User: The target is a SnoaL-like domain-containing protein from the Terrabacteria group.
Target sequence: MSVNLEIFYAYNNGLITGDFPAVFETMADDIIWHQPGQHSNSGTVVGKEALGAHLAQFSEKTNGTFKVLTNWVSENIDLVAANVTFVGTRPDGEELNMNGIDLFRMDDGKIKEVWLFSSDQAVEDAFWG
Starting minibinder, the first template: SILEELEKAEKVLQKAAKDPDVRGFALVLIRMARKAKEKEKKGEDASDITSAVLQQAASFAAH

The two are predicted to dock like this:
């Protein structure tokens, strides 16, 4: 298994098991995270501290139910592309069940830059508000 | 009790917040722990928030 896929699997396993120290160990200190859309959490976040708050806010907005499930993953040179399903339930009972792509640029054995893609950005925007 | 468990988790997260790598995440979880405690005091269902906070606080205690 390549170094870049090993890093992705460490990241993904940390997410699945709730081991967020392990998640942050896979990241560059100056990681760049591009959240798509036009919702309250959309935009570019730089650095682990800002990204940590950003990621935890999805859990906060769904009372801890937000999950990202990887369907398949593939690599090309320094890029890793994961097909994902992300799910969550708002406190009012509204549910998100969305397909997407997470694209990771690896650099020096770390996740350096991330682009997320949603299969229906308008629906996702409405869910996050 | 659930309140006692949430108080323990908040202390773990306060210690974790001293590490800049995880501080942003930990600070939001502290806010979630306080929200869960408020819901418990009001008799509201906080089981999802509580479960997430307790599980994630345990991961910081293991590191």
């Amino acid at each position: 298994m390549s170094v870049n896929l090993e890093i992705f699997y460490a990241y993904n396993n940390g997410l699945i098991t709730g081991d967020f120290p392990a998640v942050f160990e896979t990241m560059a200190d100056d990681i760049i995270w591009h959240q798509p859309g036009q919702h309250s959490n959309s935009g570019t976040v730089v650095g682990k501290e800002a990204l940590g708050a950003h990621l935890a806010q999805f859990s906060e907005k769904t009372n801890g139910t937000f999950k990202v499930l990887t369907n398949w993953v593939s690599e090309n040179i320094d890029l890793v592309a994961a097909n994902v399903t992300f799910v969550g339930t708002r406190p009012d009972g509204e549910e998100l069940n969305m397909n997407g792509i997470d694209l990771f640029r690896m650099d020096d054995g770390k996740i350096k830059e991330v682009w997320l893609f949603s299969s229906d950005q308008a629906v996702e925007d409405a869910f996050w508000g | 009790s659930i309140l006692e468990e949430l108080e323990k988790a908040e202390k773990v997260l306060q210690k974790a917040a001293k590490d800049p790598d995880v501080r942003g995440f930990a600070l939001v979880l502290i806010r979630m722990a306080r929200k869960a405690k408020e819901k418990e005091k009001k008799g509201e269902d906080a089981s999802d928030i509580t479960s997430a906070v307790l599980q994630q606080a345990a991961s910081f205690a293991a590191h």
Every structure and every outcome we discuss comes from a prediction model, not from a laboratory measurement. The first trial makes two edits to the binder: methionine 32 to asparagine, in helix 2, and aspartate 48 to glutamine, in helix 3. What happens?

Expert: In the template, the binder's Met32 rests against the target's Glu60, and its Asp48 sits against the target's Asn63. The double edit ranks far worse. The model no longer settles on a reliable placement for the binder, so there are no new contacts to read. One likely factor is that asparagine is shorter and more polar than methionine and gives up greasy surface. The two edits came together, though, so the loss can't be assigned to either. The template stays as it was.

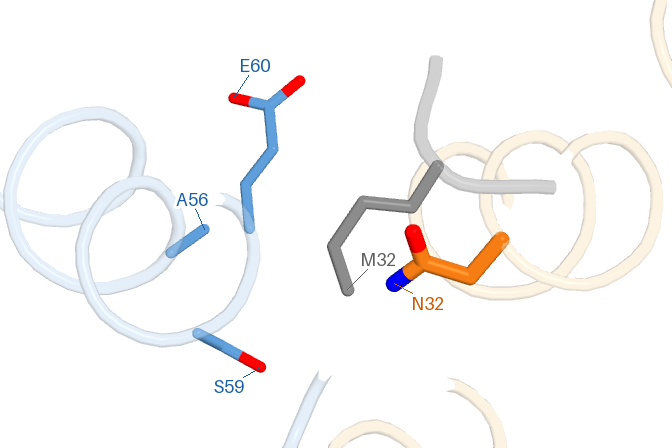
Binder methionine 32 to asparagine, with the old side chain in gray, the new one in orange and target residues Ala56, Ser59 and Glu60 in blue; the variant is laid onto the earlier design's pose. Dashes in these pictures mark polar contacts in a single prediction; the text follows the consensus of the predictions, so the two can differ.

User: Next, glycine 24 to arginine, in the middle of the binder's helix 2. What was the glycine doing?

Expert: Very little by way of contact: it only grazes the target's Glu49, Gly52 and Ala53. Even so, the edit is predicted to destabilize the complex severely, and no dependable pose comes back. Glycine has no side chain, and it lies where the two proteins run close together. The probable problem is size, since a long arginine needs room that this spot doesn't seem to have. Gly24 stays.

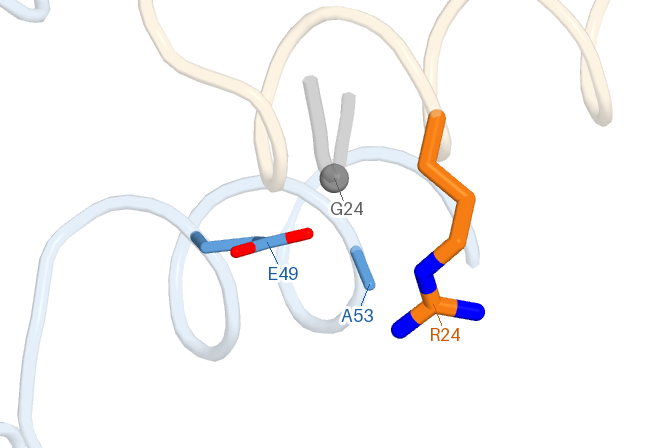
Binder glycine 24 to arginine, near target residues Glu49 and Ala53, with the variant laid onto the earlier design's pose.

User: The third trial moves to helix 3, with glutamine 56 to glutamate. The two side chains are almost the same size, so does the charge matter?

Expert: Gln56 lies against the target's Phe20. Changing it to glutamate is predicted to be highly damaging. Glu56 still reaches Phe20, but a neighboring contact disappears, the one between the binder's Ala52 and the target's Gly64. With size nearly constant, the new negative charge is the natural suspect, because an aromatic ring like Phe20 offers it no partner. The template keeps Gln56.

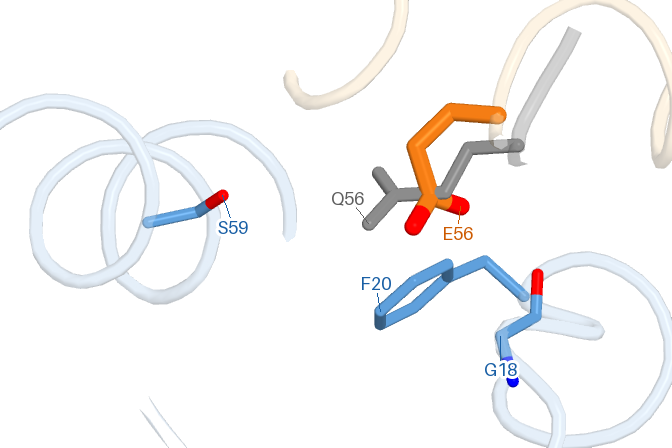
Binder glutamine 56 to glutamate, with target residues Gly18, Phe20 and Ser59.

User: Back in helix 2, phenylalanine 25 to isoleucine swaps one hydrophobic residue for another. What does the phenylalanine touch?

Expert: It has one of the broadest sets of contacts in the binder, covering the target's Phe20, Phe24, Gly52 and Ala56. Replacing it with isoleucine ranks far worse, and the predicted pose is lost. Isoleucine is greasy too, but it is smaller and has no aromatic ring, so it probably can't cover the same surface or stack with the target's two phenylalanines. Phe25 remains in the template.

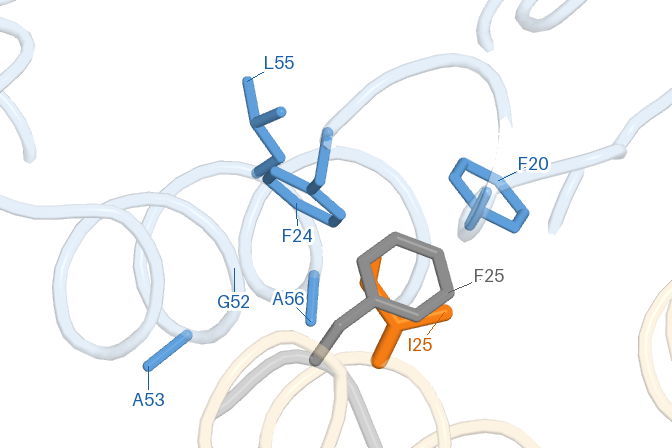
Binder phenylalanine 25 to isoleucine, with target residues Phe20, Phe24, Gly52, Ala53, Leu55 and Ala56.

User: The fifth trial is arginine 31 to isoleucine, further along the same helix. Which target residue does Arg31 meet?

Expert: It forms a salt bridge with the target's Glu60. Without it, binding is predicted to be gravely impaired, and the model finds no trustworthy arrangement of the two chains. The inference here is about charge: isoleucine can't pair with Glu60, which leaves that acidic residue without its partner. The arginine is kept.

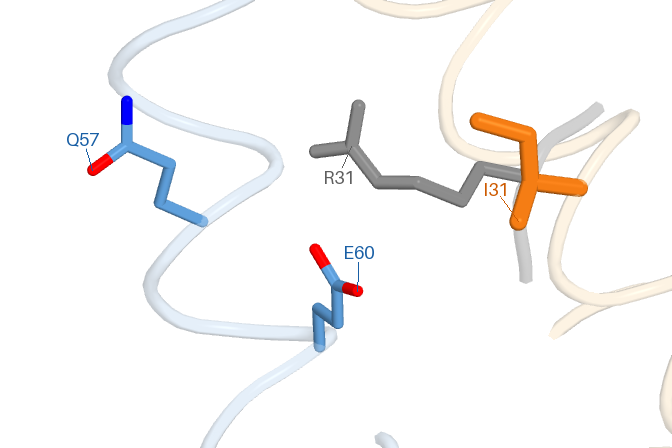
Binder arginine 31 to isoleucine, with target residues Gln57 and Glu60.

User: Now two edits at the binder's C-terminal end: phenylalanine 60 to lysine, in helix 3, and histidine 63 to methionine, in the closing loop. What do they replace?

Expert: Phe60 covers the target's Phe20 and Pro21, and His63 also lies on Pro21. The pair of edits ranks far worse, again with no believable pose. A charged lysine in place of an aromatic ring seems a poor match for a hydrophobic patch, which may account for part of the loss. Nothing here tests His63 alone, so its share is unknown. Neither edit is carried forward.

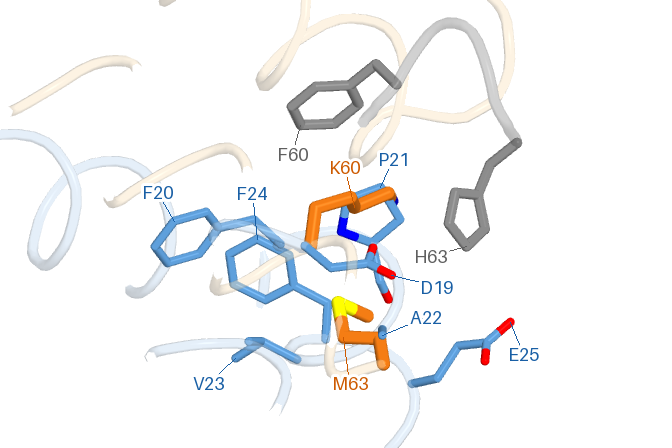
Binder phenylalanine 60 to lysine and histidine 63 to methionine, with target residues Asp19, Phe20, Pro21, Ala22, Val23, Phe24 and Glu25; the variant is laid onto the earlier design's pose.

User: Trial seven is lysine 35 to phenylalanine, near the end of helix 2. Is that lysine engaged with the target?

Expert: Only lightly, as it just brushes the target's Glu60. Still, the phenylalanine is predicted to destabilize the complex to a large degree, and the binder's position can no longer be predicted with confidence. Lysine's positive charge suits the neighborhood of an acidic residue, and phenylalanine takes that charge away, which is a plausible reason. Lys35 stays in place.

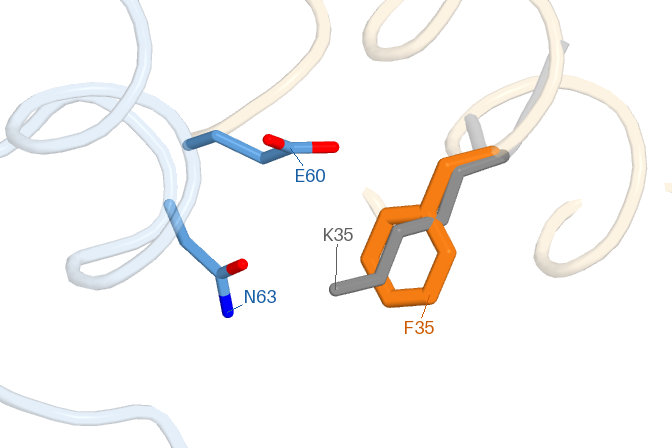
Binder lysine 35 to phenylalanine, near target residues Glu60 and Asn63, with the variant laid onto the earlier design's pose.

User: What about proline 20 to arginine, near the start of helix 2?

Expert: The binder's Pro20 has only a faint contact with the target's Glu49. The edit is predicted to be very damaging, with no firm pose. The contacts don't explain this. An arginine near a glutamate might even look attractive on charge alone, so the cause remains open. The template still has Pro20.

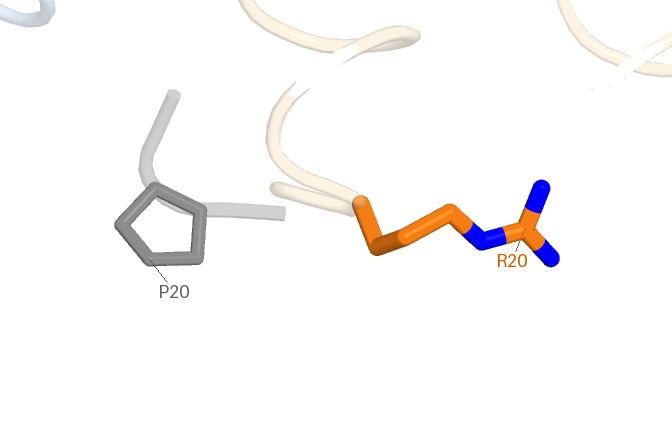
Binder proline 20 to arginine, laid onto the earlier design's pose, with no target residue close enough to be drawn.

User: The ninth trial returns to Gly24 with a much smaller change, glycine to serine. The surroundings are the same?

Expert: Yes, the same light touches on the target's Glu49, Gly52 and Ala53. Serine ranks far worse as well, and the model can't place the complex reliably. Together with the arginine result, this suggests a very tight spot, where even a small side chain may be too much. Glycine is retained.

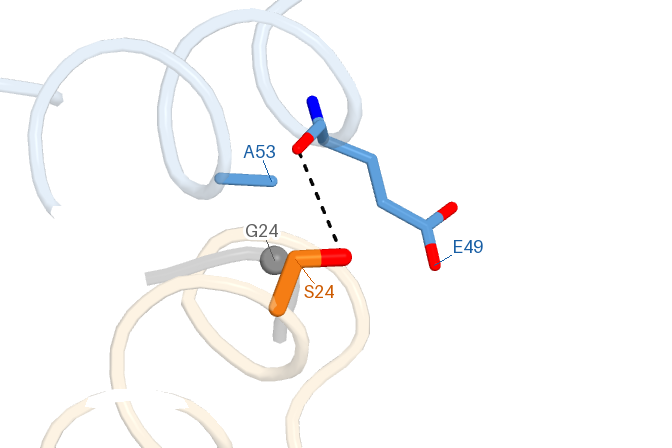
Binder glycine 24 to serine, with target residues Glu49 and Ala53.

User: Then valine 22 to glutamate, two residues earlier in helix 2. What does the valine contact?

Expert: It sits against the target's Phe24. With glutamate there, binding is predicted to be badly impaired, and no secure pose emerges. Valine is hydrophobic and matches the phenylalanine ring, whereas glutamate brings a negative charge to a greasy surface, the likely source of the trouble. Val22 carries on.

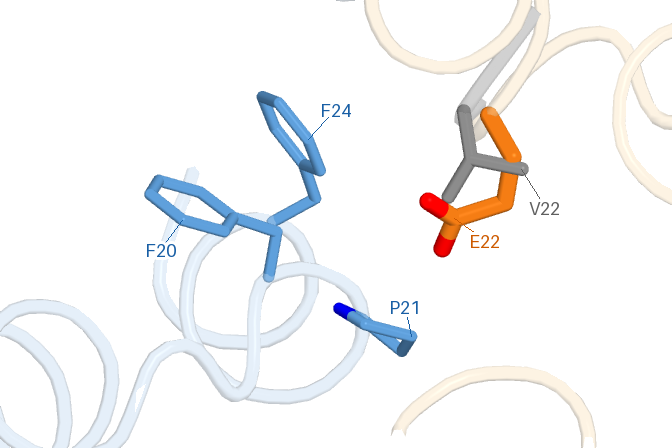
Binder valine 22 to glutamate, with target residues Phe20, Pro21 and Phe24; the variant is laid onto the earlier design's pose.

User: The eleventh trial pairs two helix 3 edits: aspartate 48 to asparagine and glutamine 56 to phenylalanine. Both positions have come up before. How does this pair do?

Expert: The starting contacts are the familiar ones, Asp48 against the target's Asn63 and Gln56 against its Phe20. This combination ranks better than the template. Asn48 now rests on the target's Thr65, and Phe56 covers both Gly18 and Phe20. Elsewhere, the binder's Lys35 gains a hydrogen bond to Asn63. An aromatic side chain at 56 is a sensible partner for Phe20, but the two edits weren't separated, so neither can claim the gain. Both are carried forward, and the template now has Asn48 and Phe56.

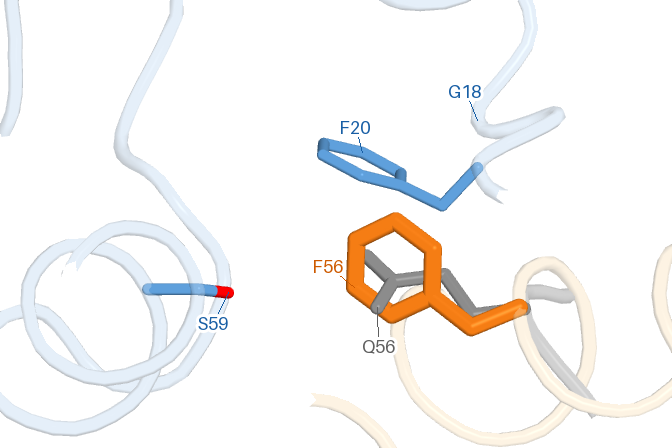
Binder glutamine 56 to phenylalanine, with target residues Gly18, Phe20 and Ser59.

User: On that new template, methionine 32 to phenylalanine. Does a larger hydrophobic residue fit there?

Expert: Met32 now lies against the target's Ser59 and Glu60. The phenylalanine is predicted to be severely damaging, and the pose becomes uncertain. Since it is still hydrophobic, greasiness alone is evidently not enough. Its bulky, rigid ring may not fit where methionine's slim, flexible chain does. The methionine stays.

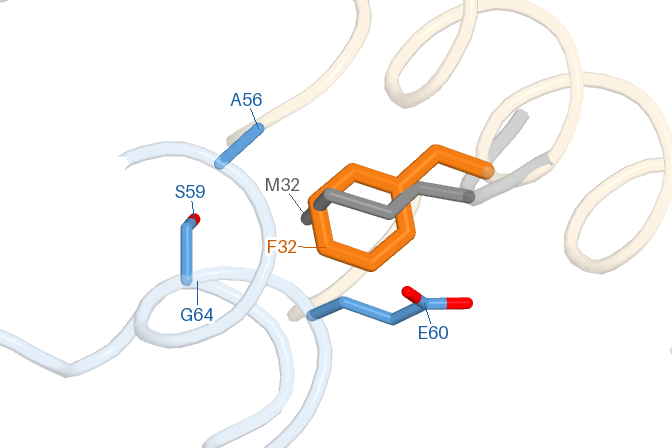
Binder methionine 32 to phenylalanine, with target residues Ala56, Ser59, Glu60 and Gly64.

User: Trial thirteen goes back to position 22, this time valine to methionine. What changes?

Expert: The valine's contact is with the target's Phe24. The edit is predicted to improve binding. Met22 keeps Phe24 and also reaches the target's Pro21. Methionine is longer than valine and still hydrophobic, so it probably covers more of this greasy patch. That fits with the glutamate result at the same position. Met22 joins the template.

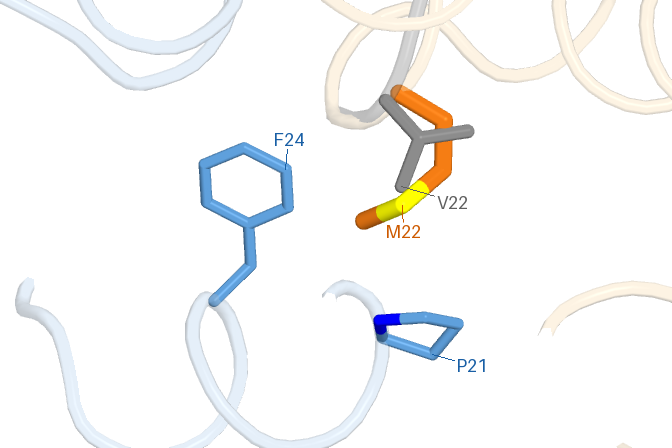
Binder valine 22 to methionine, with target residues Pro21 and Phe24.

User: Now leucine 29 to valine, also in helix 2. Does Leu29 do much at the interface?

Expert: Hardly anything; it skims the target's Ala56. Yet the valine is predicted to be advantageous. Val29 itself touches Ala56 just as lightly as before. The gains appear in helix 3, where Gln55 now contacts the target's Thr17 and Phe56 adds Ser59. The contacts at position 29 don't explain how the edit brings this about. The template takes on Val29.

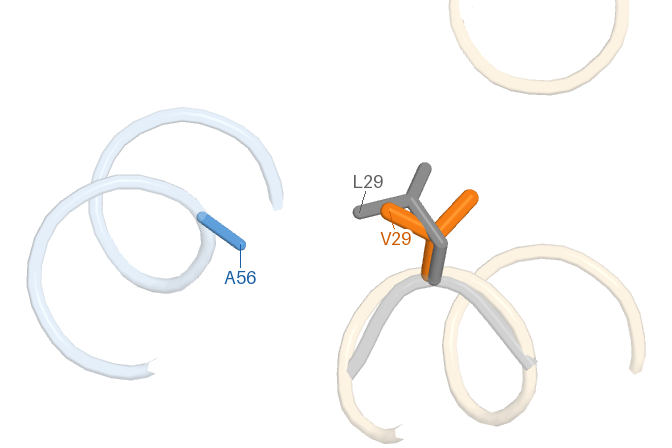
Binder leucine 29 to valine, with target residue Ala56.

User: The next edit goes smaller again at that position: valine 29 to glycine. What then?

Expert: The starting point is that same slight touch on Ala56. Glycine ranks far worse. It has no lasting contact with the target, and others vanish too: Met22 loses Pro21, Ala52 loses Gly64, and Gln55 loses its hydrogen bond to the backbone of Thr17. Glycine is known to make helices more flexible, so a loosened helix 2 is one possible reason. Val29 is kept.

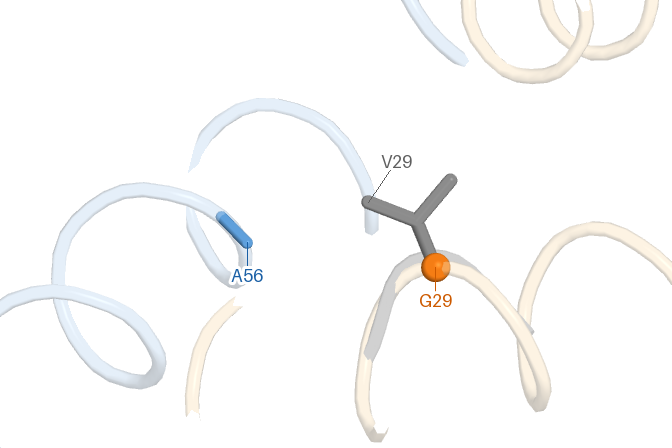
Binder valine 29 to glycine, with target residue Ala56.

User: Trial sixteen repeats an earlier edit, glycine 24 to arginine, on the improved template. Does the new background change the answer?

Expert: Gly24 still lies lightly against the target's Glu49, Gly52 and Ala53. The arginine is again predicted to destabilize the complex strongly, without a convincing pose. The edits gained since the first attempt don't make it acceptable, which is consistent with a shortage of space. The glycine remains.

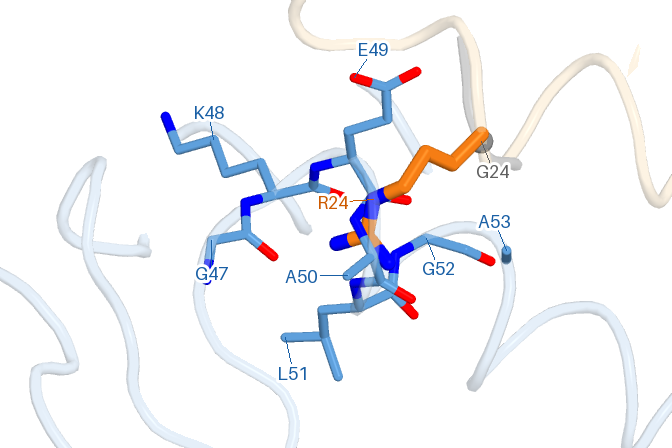
Binder glycine 24 to arginine on the later template, with target residues Gly47, Lys48, Glu49, Ala50, Leu51, Gly52 and Ala53; the variant is laid onto the earlier design's pose.

User: The last trial is lysine 35 to methionine. The lysine has a new contact by now, hasn't it?

Expert: It has, the hydrogen bond to the target's Asn63. The methionine ranks worse than the template, though not by the large margin seen in many other trials. Met35 only grazes Glu60 and Asn63. It can't replace lysine's hydrogen bond or its positive charge, which probably explains the drop. Lys35 stays.

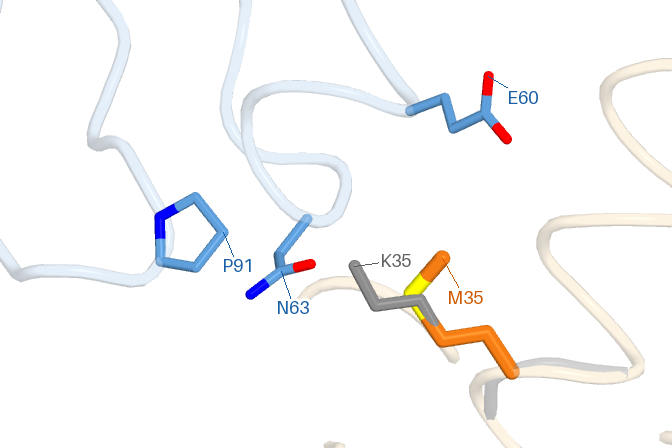
Binder lysine 35 to methionine, with target residues Glu60, Asn63 and Pro91.

User: So which design finishes as the best?

Expert: The one from the fourteenth trial. It differs from the starting design by valine 22 to methionine, leucine 29 to valine, aspartate 48 to asparagine and glutamine 56 to phenylalanine, and it ranks far better than the start.
Best design: SILEELEKAEKVLQKAAKDPDMRGFALVVIRMARKAKEKEKKGEDASNITSAVLQFAASFAAH

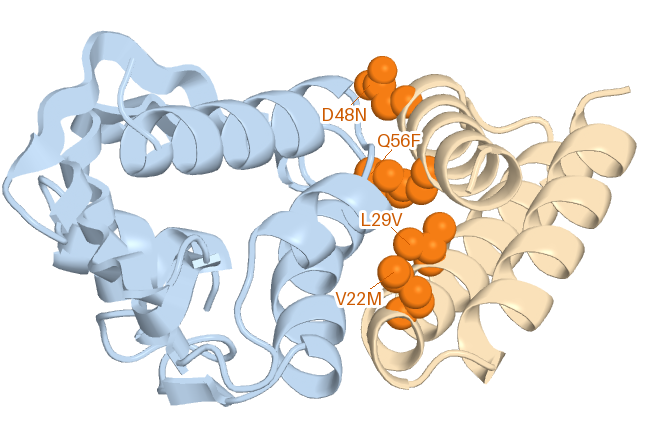
The whole final complex, with the target in pale blue, the binder in pale orange and the side chains that differ from the start shown as orange spheres.

User: What does this target seem to want from a binder?

Expert: The predictions favor two binder helices with distinct jobs. On helix 2, hydrophobic side chains should cover the target's Pro21, Phe24 and neighboring surface. Position 25 favors phenylalanine over isoleucine, and position 22 favors a long greasy residue such as methionine and rejects glutamate. Position 32 seems to suit methionine; phenylalanine fails there, and asparagine fails in a paired trial.

The same helix also needs positive charge near the target's Glu60. Arg31 pairs with it directly, and Lys35 does better than either phenylalanine or methionine. Asp21 and Arg23 form salt bridges with the target's Lys48 and Glu49, but no trial tests them.

Position 24 should stay glycine, since both serine and arginine fail. Position 29 prefers valine to leucine and does poorly with glycine, although it barely meets the target. Pro20 is also best left alone, for reasons the contacts don't show.

On helix 3, position 56 does badly with glutamate, and phenylalanine looks promising beside the target's Phe20, though it was tried only together with Asn48. Phe60 probably belongs on Pro21, but its one trial also changed His63.

The main things to avoid, then, are negative charge against the target's phenylalanines, bulk at position 24, and the loss of positive charge near Glu60.